Side-chain choices for a minibinder against F420H(2)-dependent biliverdin reductase

The site considered here on F420H(2)-dependent biliverdin reductase poses a problem of mixed chemistry. Valines, prolines and tyrosines offer surface to bury, but they lie among arginines and stretches of loop whose polar groups need partners. A binder has to cover the first kind of surface while accommodating the second.

The target sequence is: MDAGEQHDADDEFVRFWQERRVCFLSTRRADGTPHLVPVGVTYDHATRNARVITSRDTAKARNVRRAAGAVVAVGQVDGRRWSTLEGVATVRDDAGAVRDAETRYAARYRQPRANPERVVIEIDVRRFLGTVRPSERRPGA

The starting binder, 73 residues long, is: NDEGPITFFGLTFKTLQELKDFQEKMLYAMAESQDNPAKTKRLVKKEVKKLYKAGTQTQAKEAFWEAFLEVFV

This is the structural model for those sequences.
């Protein structure tokens, strides 16, 4: 039953990040203080990449762009269920990355409006926190 | 769906109007977090008209997500 329990936890975790919900993104301002604002998030557990789409001149985009290896977190809560993804972010503005992020956003939320200033904050997720989280490991993986 | 309890963000509401009031308050509160709050509030005002017209919790939820996308994404 251990394999069935791991599968159930992973399914619950993945579904939690597929359900439409307002999320939050934590970034660091230039003066070191936290910036924590509502965002939409898409998460791909196969690649452990999370994505936030935004415009190039927003504070969140500037905060991530300011330093290589920007440490960030995204989170969401629904009653007693919550999940946080911690990782390292970059800002991408190439058309391929933006279109991919918009397609993923549309699957979770809605087709985003056209925005020529759109960029994507891509997060390489390294830690999972919360009452909803993936199983620790898989046999033979 | 629309026959069950009225829920949003893990909260339960007594009436559709209470849900809509919460959703509107949430959108305006989120606008305060944006780089230009005054401009963002004007965008919220434009987008919440659909929320005012919603007659079901499904319609209210769809109006909320449309407003969220149009204003904050």
């Amino acid at each position: 039953m251990d394999a069935g329990e791991q599968h159930d936890a992973d399914d619950e975790f993945v579904r939690f990040w597929q359900e439409r919900r307002v999320c939050f993104l934590s970034t660091r301002r230039a003066d070191g203080t936290p910036h924590l604002v509502p965002v939409g998030v898409t998460y791909d557990h196969a690649t452990r990449n999370a994505r936030v789409i935004t415009s190039r001149d927003t504070a969140k985009a500037r905060n991530v762009r300011r330093a290589a290896g920007a440490v960030v977190a995204v989170g969401q809560v629904d009653g007693r269920r919550w999940s946080t993804l911690e990782g390292v972010a970059t800002v991408r503005d190439d058309a391929g990355a933006v279109r991919d992020a918009e397609t993923r956003y549309a699957a979770r939320y809605r087709q985003p409006r056209a925005n020529p200033e759109r960029v994507v904050i891509e997060i390489d997720v390294r830690r999972f926190l919360g009452t909803v989280r993936p199983s620790e490991r898989r046999p033979g993986a | 769906n629309d026959e069950g309890p009225i829920t949003f963000f893990g909260l339960t509401f007594k009436t559709l109007q209470e849900l809509k009031d919460f959703q509107e308050k949430m959108l305006y509160a989120m606008a305060e977090s944006q780089d230009n709050p005054a401009k963002t509030k004007r965008l919220v005002k434009k987008e919440v008209k659909k929320l005012y017209k919603a007659g079901t919790q499904t319609q209210a939820k769809e109006a909320f997500w449309e407003a969220f996308l149009e204003v904050f994404v």

All structures here are computed, and each substitution's effect is inferred from modelling rather than measured. Each trial changes one binder residue in the current lead, the best design so far.

What V71Q is predicted to do to binding is weaken it greatly. Val71, in the binder's third helix, has no steady contact with the target, yet the glutamine variant cannot be placed on the site with confidence. The contacts do not explain this loss, and Val71 stays.

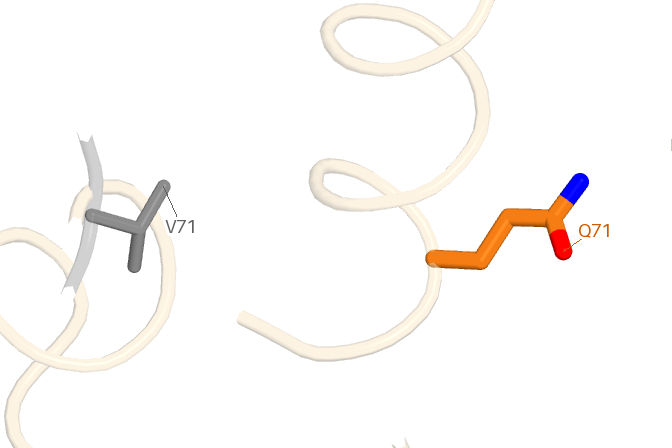
V71Q is overlaid on the earlier design's pose, with the old side chain gray and the new one orange; target residues, blue in close-ups, are too distant to be drawn. Only one of the repeated predictions is pictured each time, with dashes for its possible hydrogen bonds; the text follows the consensus of the predictions, so the two can differ.

Relative to the current lead, G10H makes a far poorer predicted binder. Gly10 sits in a binder loop and hydrogen-bonds through its backbone to the target's Asp78. With histidine, no reliable bound arrangement emerges. Glycine fits tight spaces and unusual backbone angles, and this loop may need either property, so Gly10 is kept.

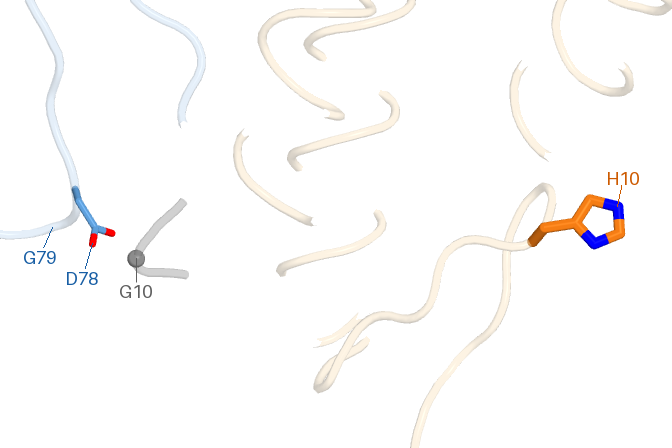
G10H is laid onto the earlier design's pose beside target residues Asp78 and Gly79.

In our computational screen, F9Q is predicted to strengthen binding by a large margin. In the same binder loop, Phe9 rests against the target's Arg21 and Val22. Glutamine keeps the contact with Arg21 and trades the packing against Val22 for a hydrogen bond to its backbone. A flexible amide plausibly suits this polar stretch of target loop better than a phenyl ring does. The variant becomes the current lead.

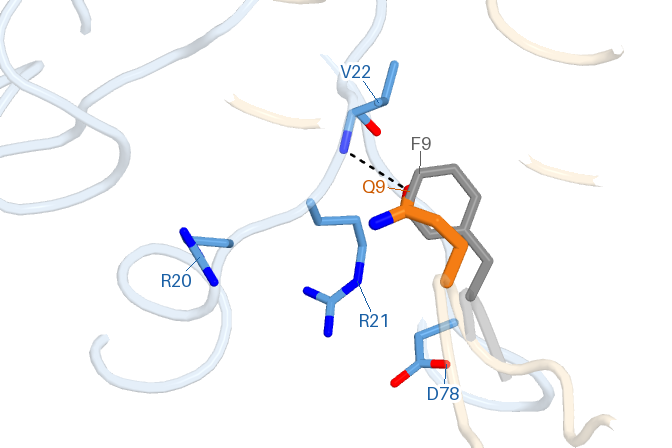
F9Q is shown with target residues Arg20, Arg21, Val22 and Asp78.

Here Q9Y is examined, and predicted binding is diminished by it. Like glutamine, tyrosine touches the target's Arg21 and hydrogen-bonds to the backbone of Val22. It also packs against Val22, as the binder's Met30 now does. The added contacts do not account for a loss, though a bulky ring may sit awkwardly in this loop. Gln9 stays.

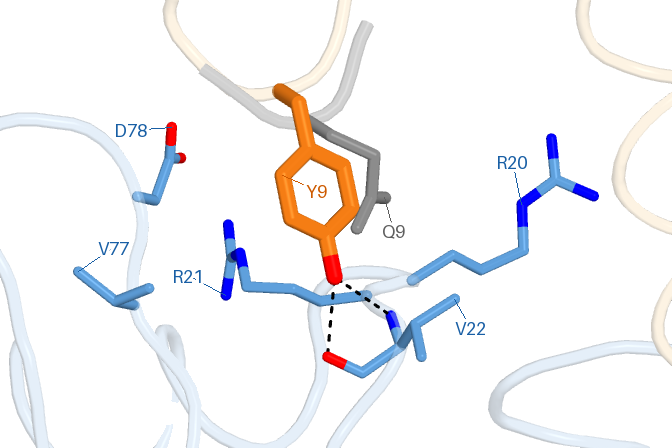
Q9Y is shown with target residues Arg20, Arg21, Val22, Val77 and Asp78.

Under F68H, computed affinity for the target goes down sharply. From the binder's third helix, Phe68 covers the target's Val22, Val39 and Gly40, whereas the histidine variant finds no convincing placement. Histidine's smaller ring carries nitrogens that need hydrogen-bond partners, probably a poor match for this nonpolar patch. Phe68 is retained.

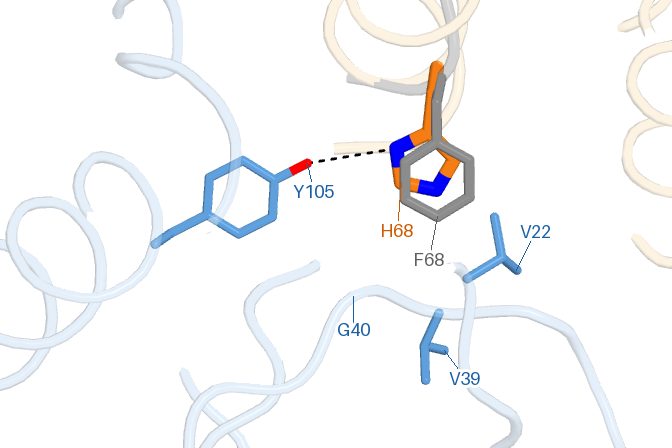
F68H is shown with target residues Val22, Val39, Gly40 and Tyr105.

The predicted effect of W65Q is to weaken binding severely. Trp65, also in the binder's third helix, spans the target's Arg20, Arg21, Val22, Tyr109 and Arg110. An indole offers a broad face on which arginines and nonpolar groups alike can rest. Glutamine probably cannot bridge these two target loops, and the modelled complex becomes uncertain. Trp65 stays.

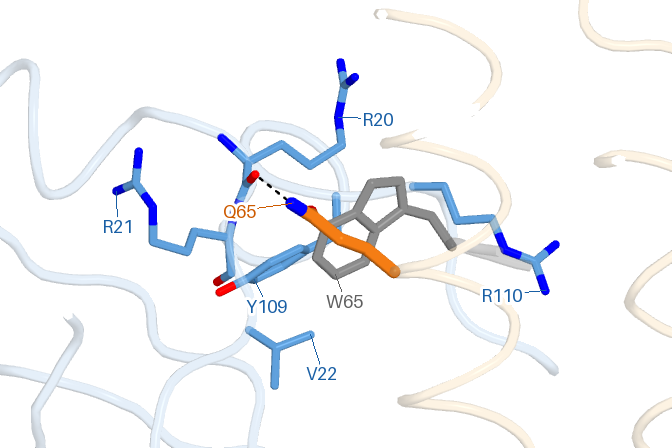
W65Q is shown with target residues Arg20, Arg21, Val22, Tyr109 and Arg110.

Compared with the current lead, S33T yields a better predicted binder. Ser33, in the binder's first helix, touches the target's Val37, and threonine reaches both Val37 and Pro38. It keeps a hydroxyl and adds a methyl group, which seems to fill a little space against this nonpolar strand. Thr33 is carried forward with Gln9.

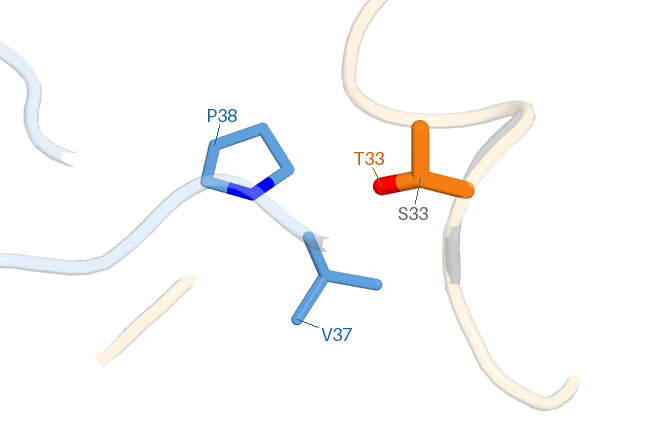
S33T is shown with target residues Val37 and Pro38.

Our screen predicts that M30W weakens binding greatly. Met30, in the binder's first helix, lies against the target's Pro38, and tryptophan extends this to Val22 and Phe24. Elsewhere, however, the binder's Met26 and Asp35 lose their packing against the target's Val22 and Ala59, respectively, and the binder's Phe68 exchanges target Gly40 for Pro38. The large ring appears to gain its contacts by disturbing the wider interface, so Met30 is kept.

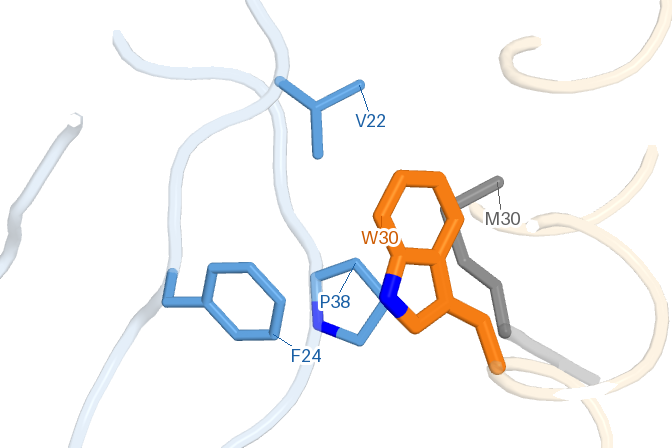
M30W is shown with target residues Val22, Phe24 and Pro38.

When F64L is examined, modelled binding is much diminished. Phe64 reaches from the binder's third helix to the target's Val22, but leucine makes no lasting contact with the target. Both side chains are hydrophobic, which suggests that the ring's reach and shape matter here. Phe64 stays.

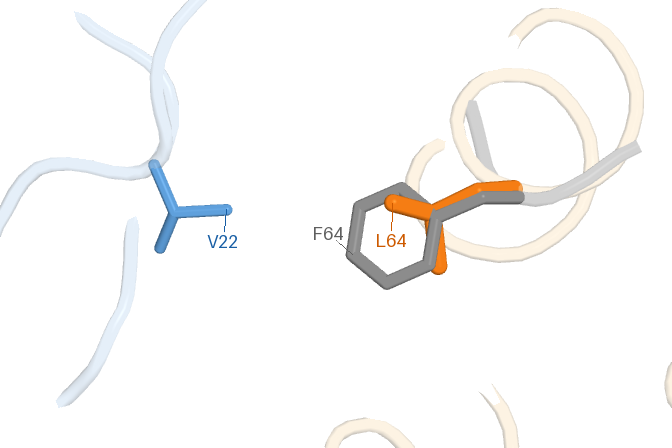
F64L is shown with target residue Val22.

Under F64Y, expected affinity goes down. Tyrosine only grazes the target's Val22, where phenylalanine packs against it. The binder's Met26 also loses Val22, and its Gln9 loses both the contact with target Arg21 and the hydrogen bond to the Val22 backbone. Accommodating one extra hydroxyl may shift several binder residues around this target loop. The current lead is unchanged.

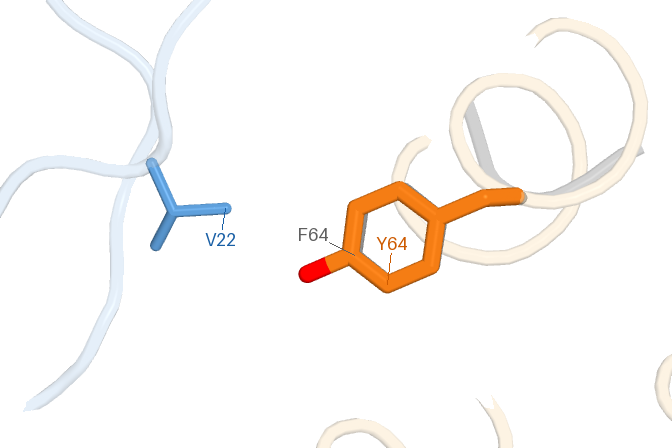
F64Y is shown with target residue Val22.

What K14E does to predicted binding is leave it about as it is. Neither lysine nor glutamate at this binder loop position makes steady contact with the target. An acid might look attractive for an arginine-rich site, but this one is presumably too far away to matter. Lys14 is retained.

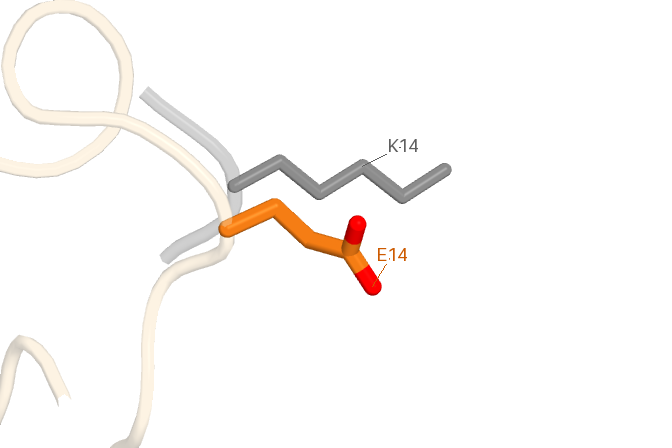
K14E is shown with no target residue close enough to be drawn.

Relative to the current lead, L69V gives a roughly equivalent predicted binder. Leu69, in the binder's third helix, sits against the target's Tyr105 and Pro112. Valine keeps both and adds Arg110, while the binder's Asp35 gains a contact with target Thr58. The new contacts may just make up for the smaller side chain. With no clear advantage to valine, Leu69 stays.

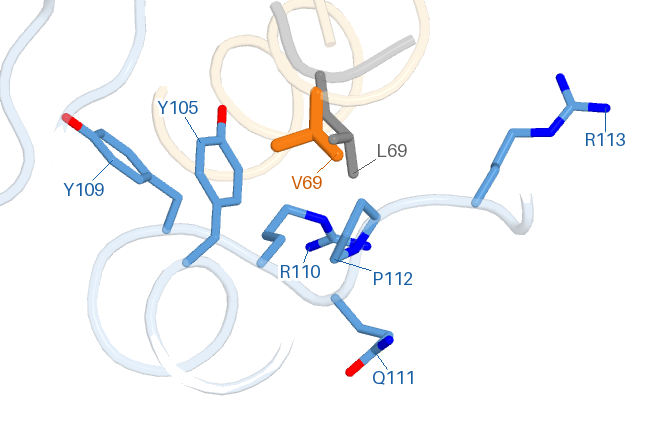
L69V is shown with target residues including Tyr105, Arg110 and Pro112.

In the computational screen, L69I is predicted to weaken binding. Isoleucine keeps leucine's contact with the target's Pro112 and picks up Tyr109 and Arg110, but loses Tyr105. Branching near the backbone is unlikely to be the whole cause, since valine shares it. The loss of Tyr105, which both leucine and valine touch, is a more consistent explanation. The substitution is dropped.

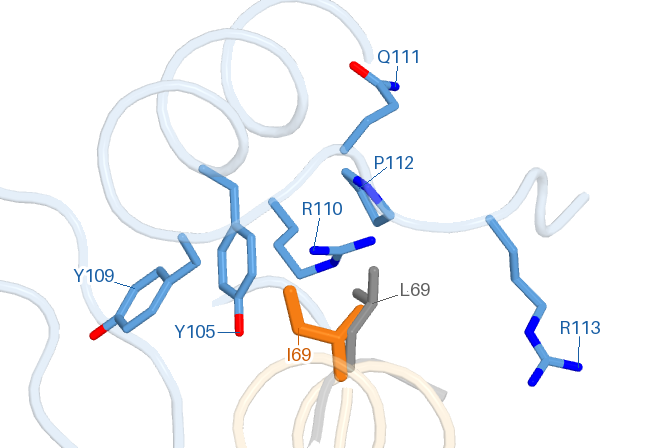
L69I is shown with target residues including Tyr105, Tyr109, Arg110 and Pro112.

Here the substitution is W65D, and computed binding is greatly diminished by it. The binder's Trp65 lies against three target arginines as well as Val22 and Tyr109, yet an acid in its place leaves the binder without a well-defined position. Together with the glutamine result, this suggests that neither polarity nor opposite charge can replace the broad ring. Trp65 is kept.

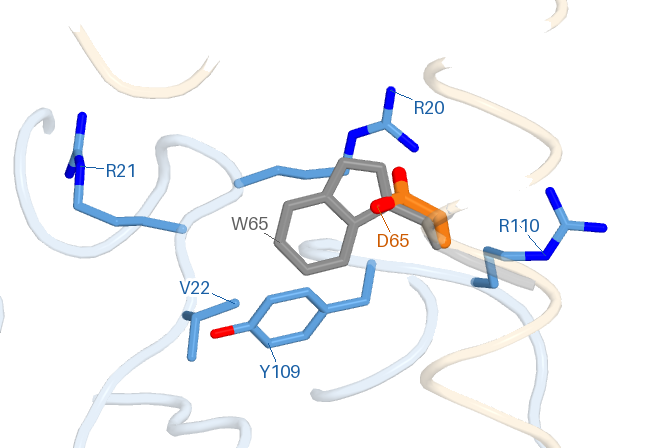
W65D is laid onto the earlier design's pose among target residues Arg20, Arg21, Val22, Tyr109 and Arg110.

With Q9F, predicted affinity goes down. In the current lead, the binder's Gln9 hydrogen-bonds to the target backbone at Arg20 and Val22 and rests against Arg21. Phenylalanine touches only Val22, and the binder's Asp35 loses its packing against target Ala59. The preference for glutamine over the starting residue thus holds with Thr33 present, and Gln9 stays.

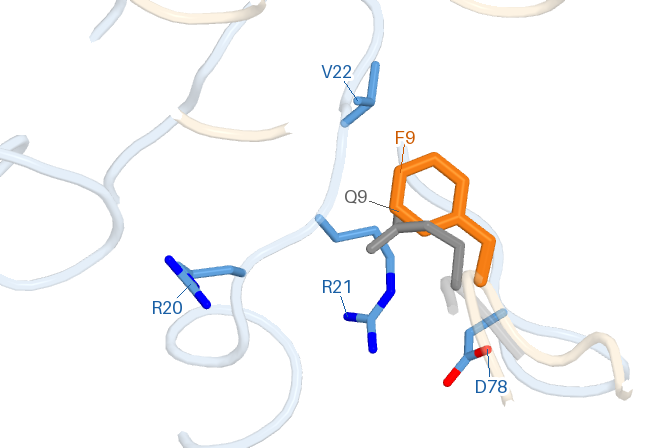
Q9F is shown with target residues Arg20, Arg21, Val22 and Asp78.

What L69D is expected to do to binding is strengthen it. Aspartate preserves leucine's contacts with the target's Tyr105 and Pro112, adds Arg110, and hydrogen-bonds to Tyr105 and the backbone of Arg113. Next door, the binder's Glu70 exchanges its salt bridge to Arg113 for a hydrogen bond made through its own backbone. Valine touches the same three residues without a gain, so the new hydrogen bonds are the likely benefit. Asp69 joins the current lead.

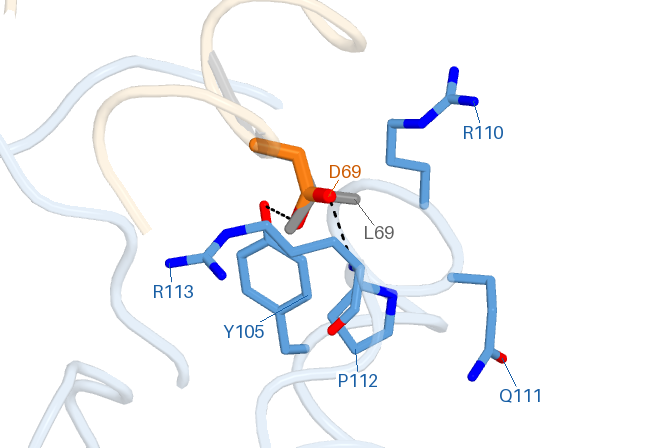
L69D is shown with target residues Tyr105, Arg110, Gln111, Pro112 and Arg113.

Set against the current lead, E3N makes a binder of about equal predicted strength. This loop position near the binder's amino terminus has no persistent target contact as either glutamate or asparagine, which may be why removing its charge matters so little. Glu3 stays.

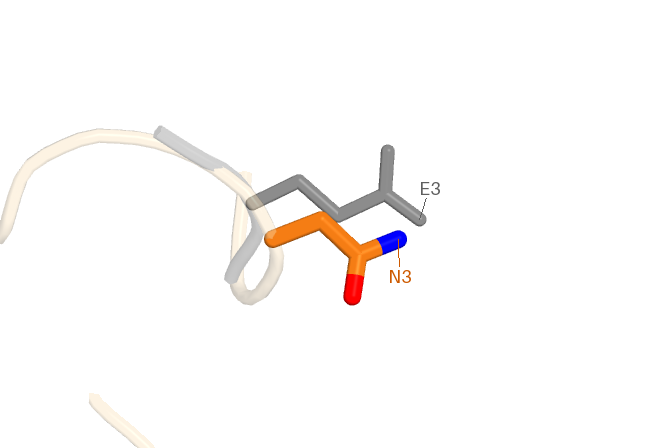
E3N is shown with no target residue near enough to be drawn.

The best design overall carries F9Q, S33T and L69D. Its interface is modelled with confidence, and it is predicted to bind far better than the starting design.

Its sequence is: NDEGPITFQGLTFKTLQELKDFQEKMLYAMAETQDNPAKTKRLVKKEVKKLYKAGTQTQAKEAFWEAFDEVFV

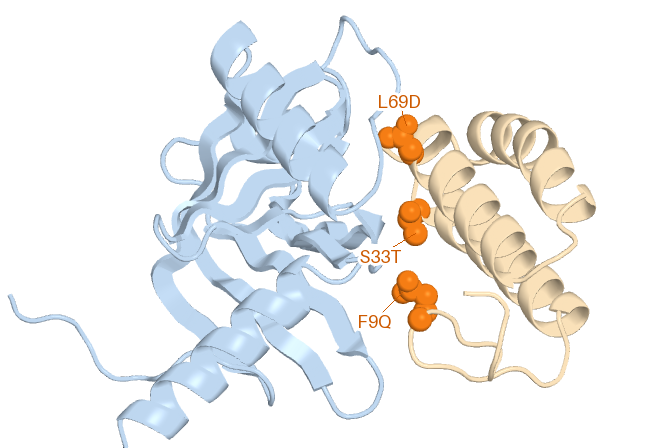
The whole final complex is shown with the target pale blue, the binder pale orange and the side chains changed by F9Q, S33T and L69D as orange spheres.

For this target, the predictions favor an aromatic core on the binder's third helix, gathered around the target's Val22. That means phenylalanine at binder position 64, tryptophan at 65 to span the arginine-bearing loops, and phenylalanine at 68 to cover target Val39 and Gly40. On the first helix they favor moderate bulk, with methionine at 30 and threonine at 33 against target Pro38. The binder's Met26, Asp35, Glu62, Glu66, Glu70 and Val73 also make contacts, including salt bridges from Glu62 to target Arg20 and Arg110, but no substitution tests them.

Around that core, the predictions favor polar groups with partners within reach. Aspartate at binder position 69 meets the target's Tyr105 and the Arg113 backbone, and glycine at 10 bonds through its backbone to target Asp78. Glutamine is preferred at binder position 9, although its hydrogen bonds vary between models and only its contact with target Arg21 persists in the final complex.

The predictions argue against shrinking the binder's core aromatics or making them more polar, and against the rings tried at positions 9, 10 and 30. They also disfavor isoleucine at 69 and, for reasons the contacts leave open, glutamine at 71. Charge changes at positions 3 and 14, away from the interface, make little difference. Additional contacts alone are a poor guide, and the favored side chains are those that suit the local chemistry while leaving the core packing in place.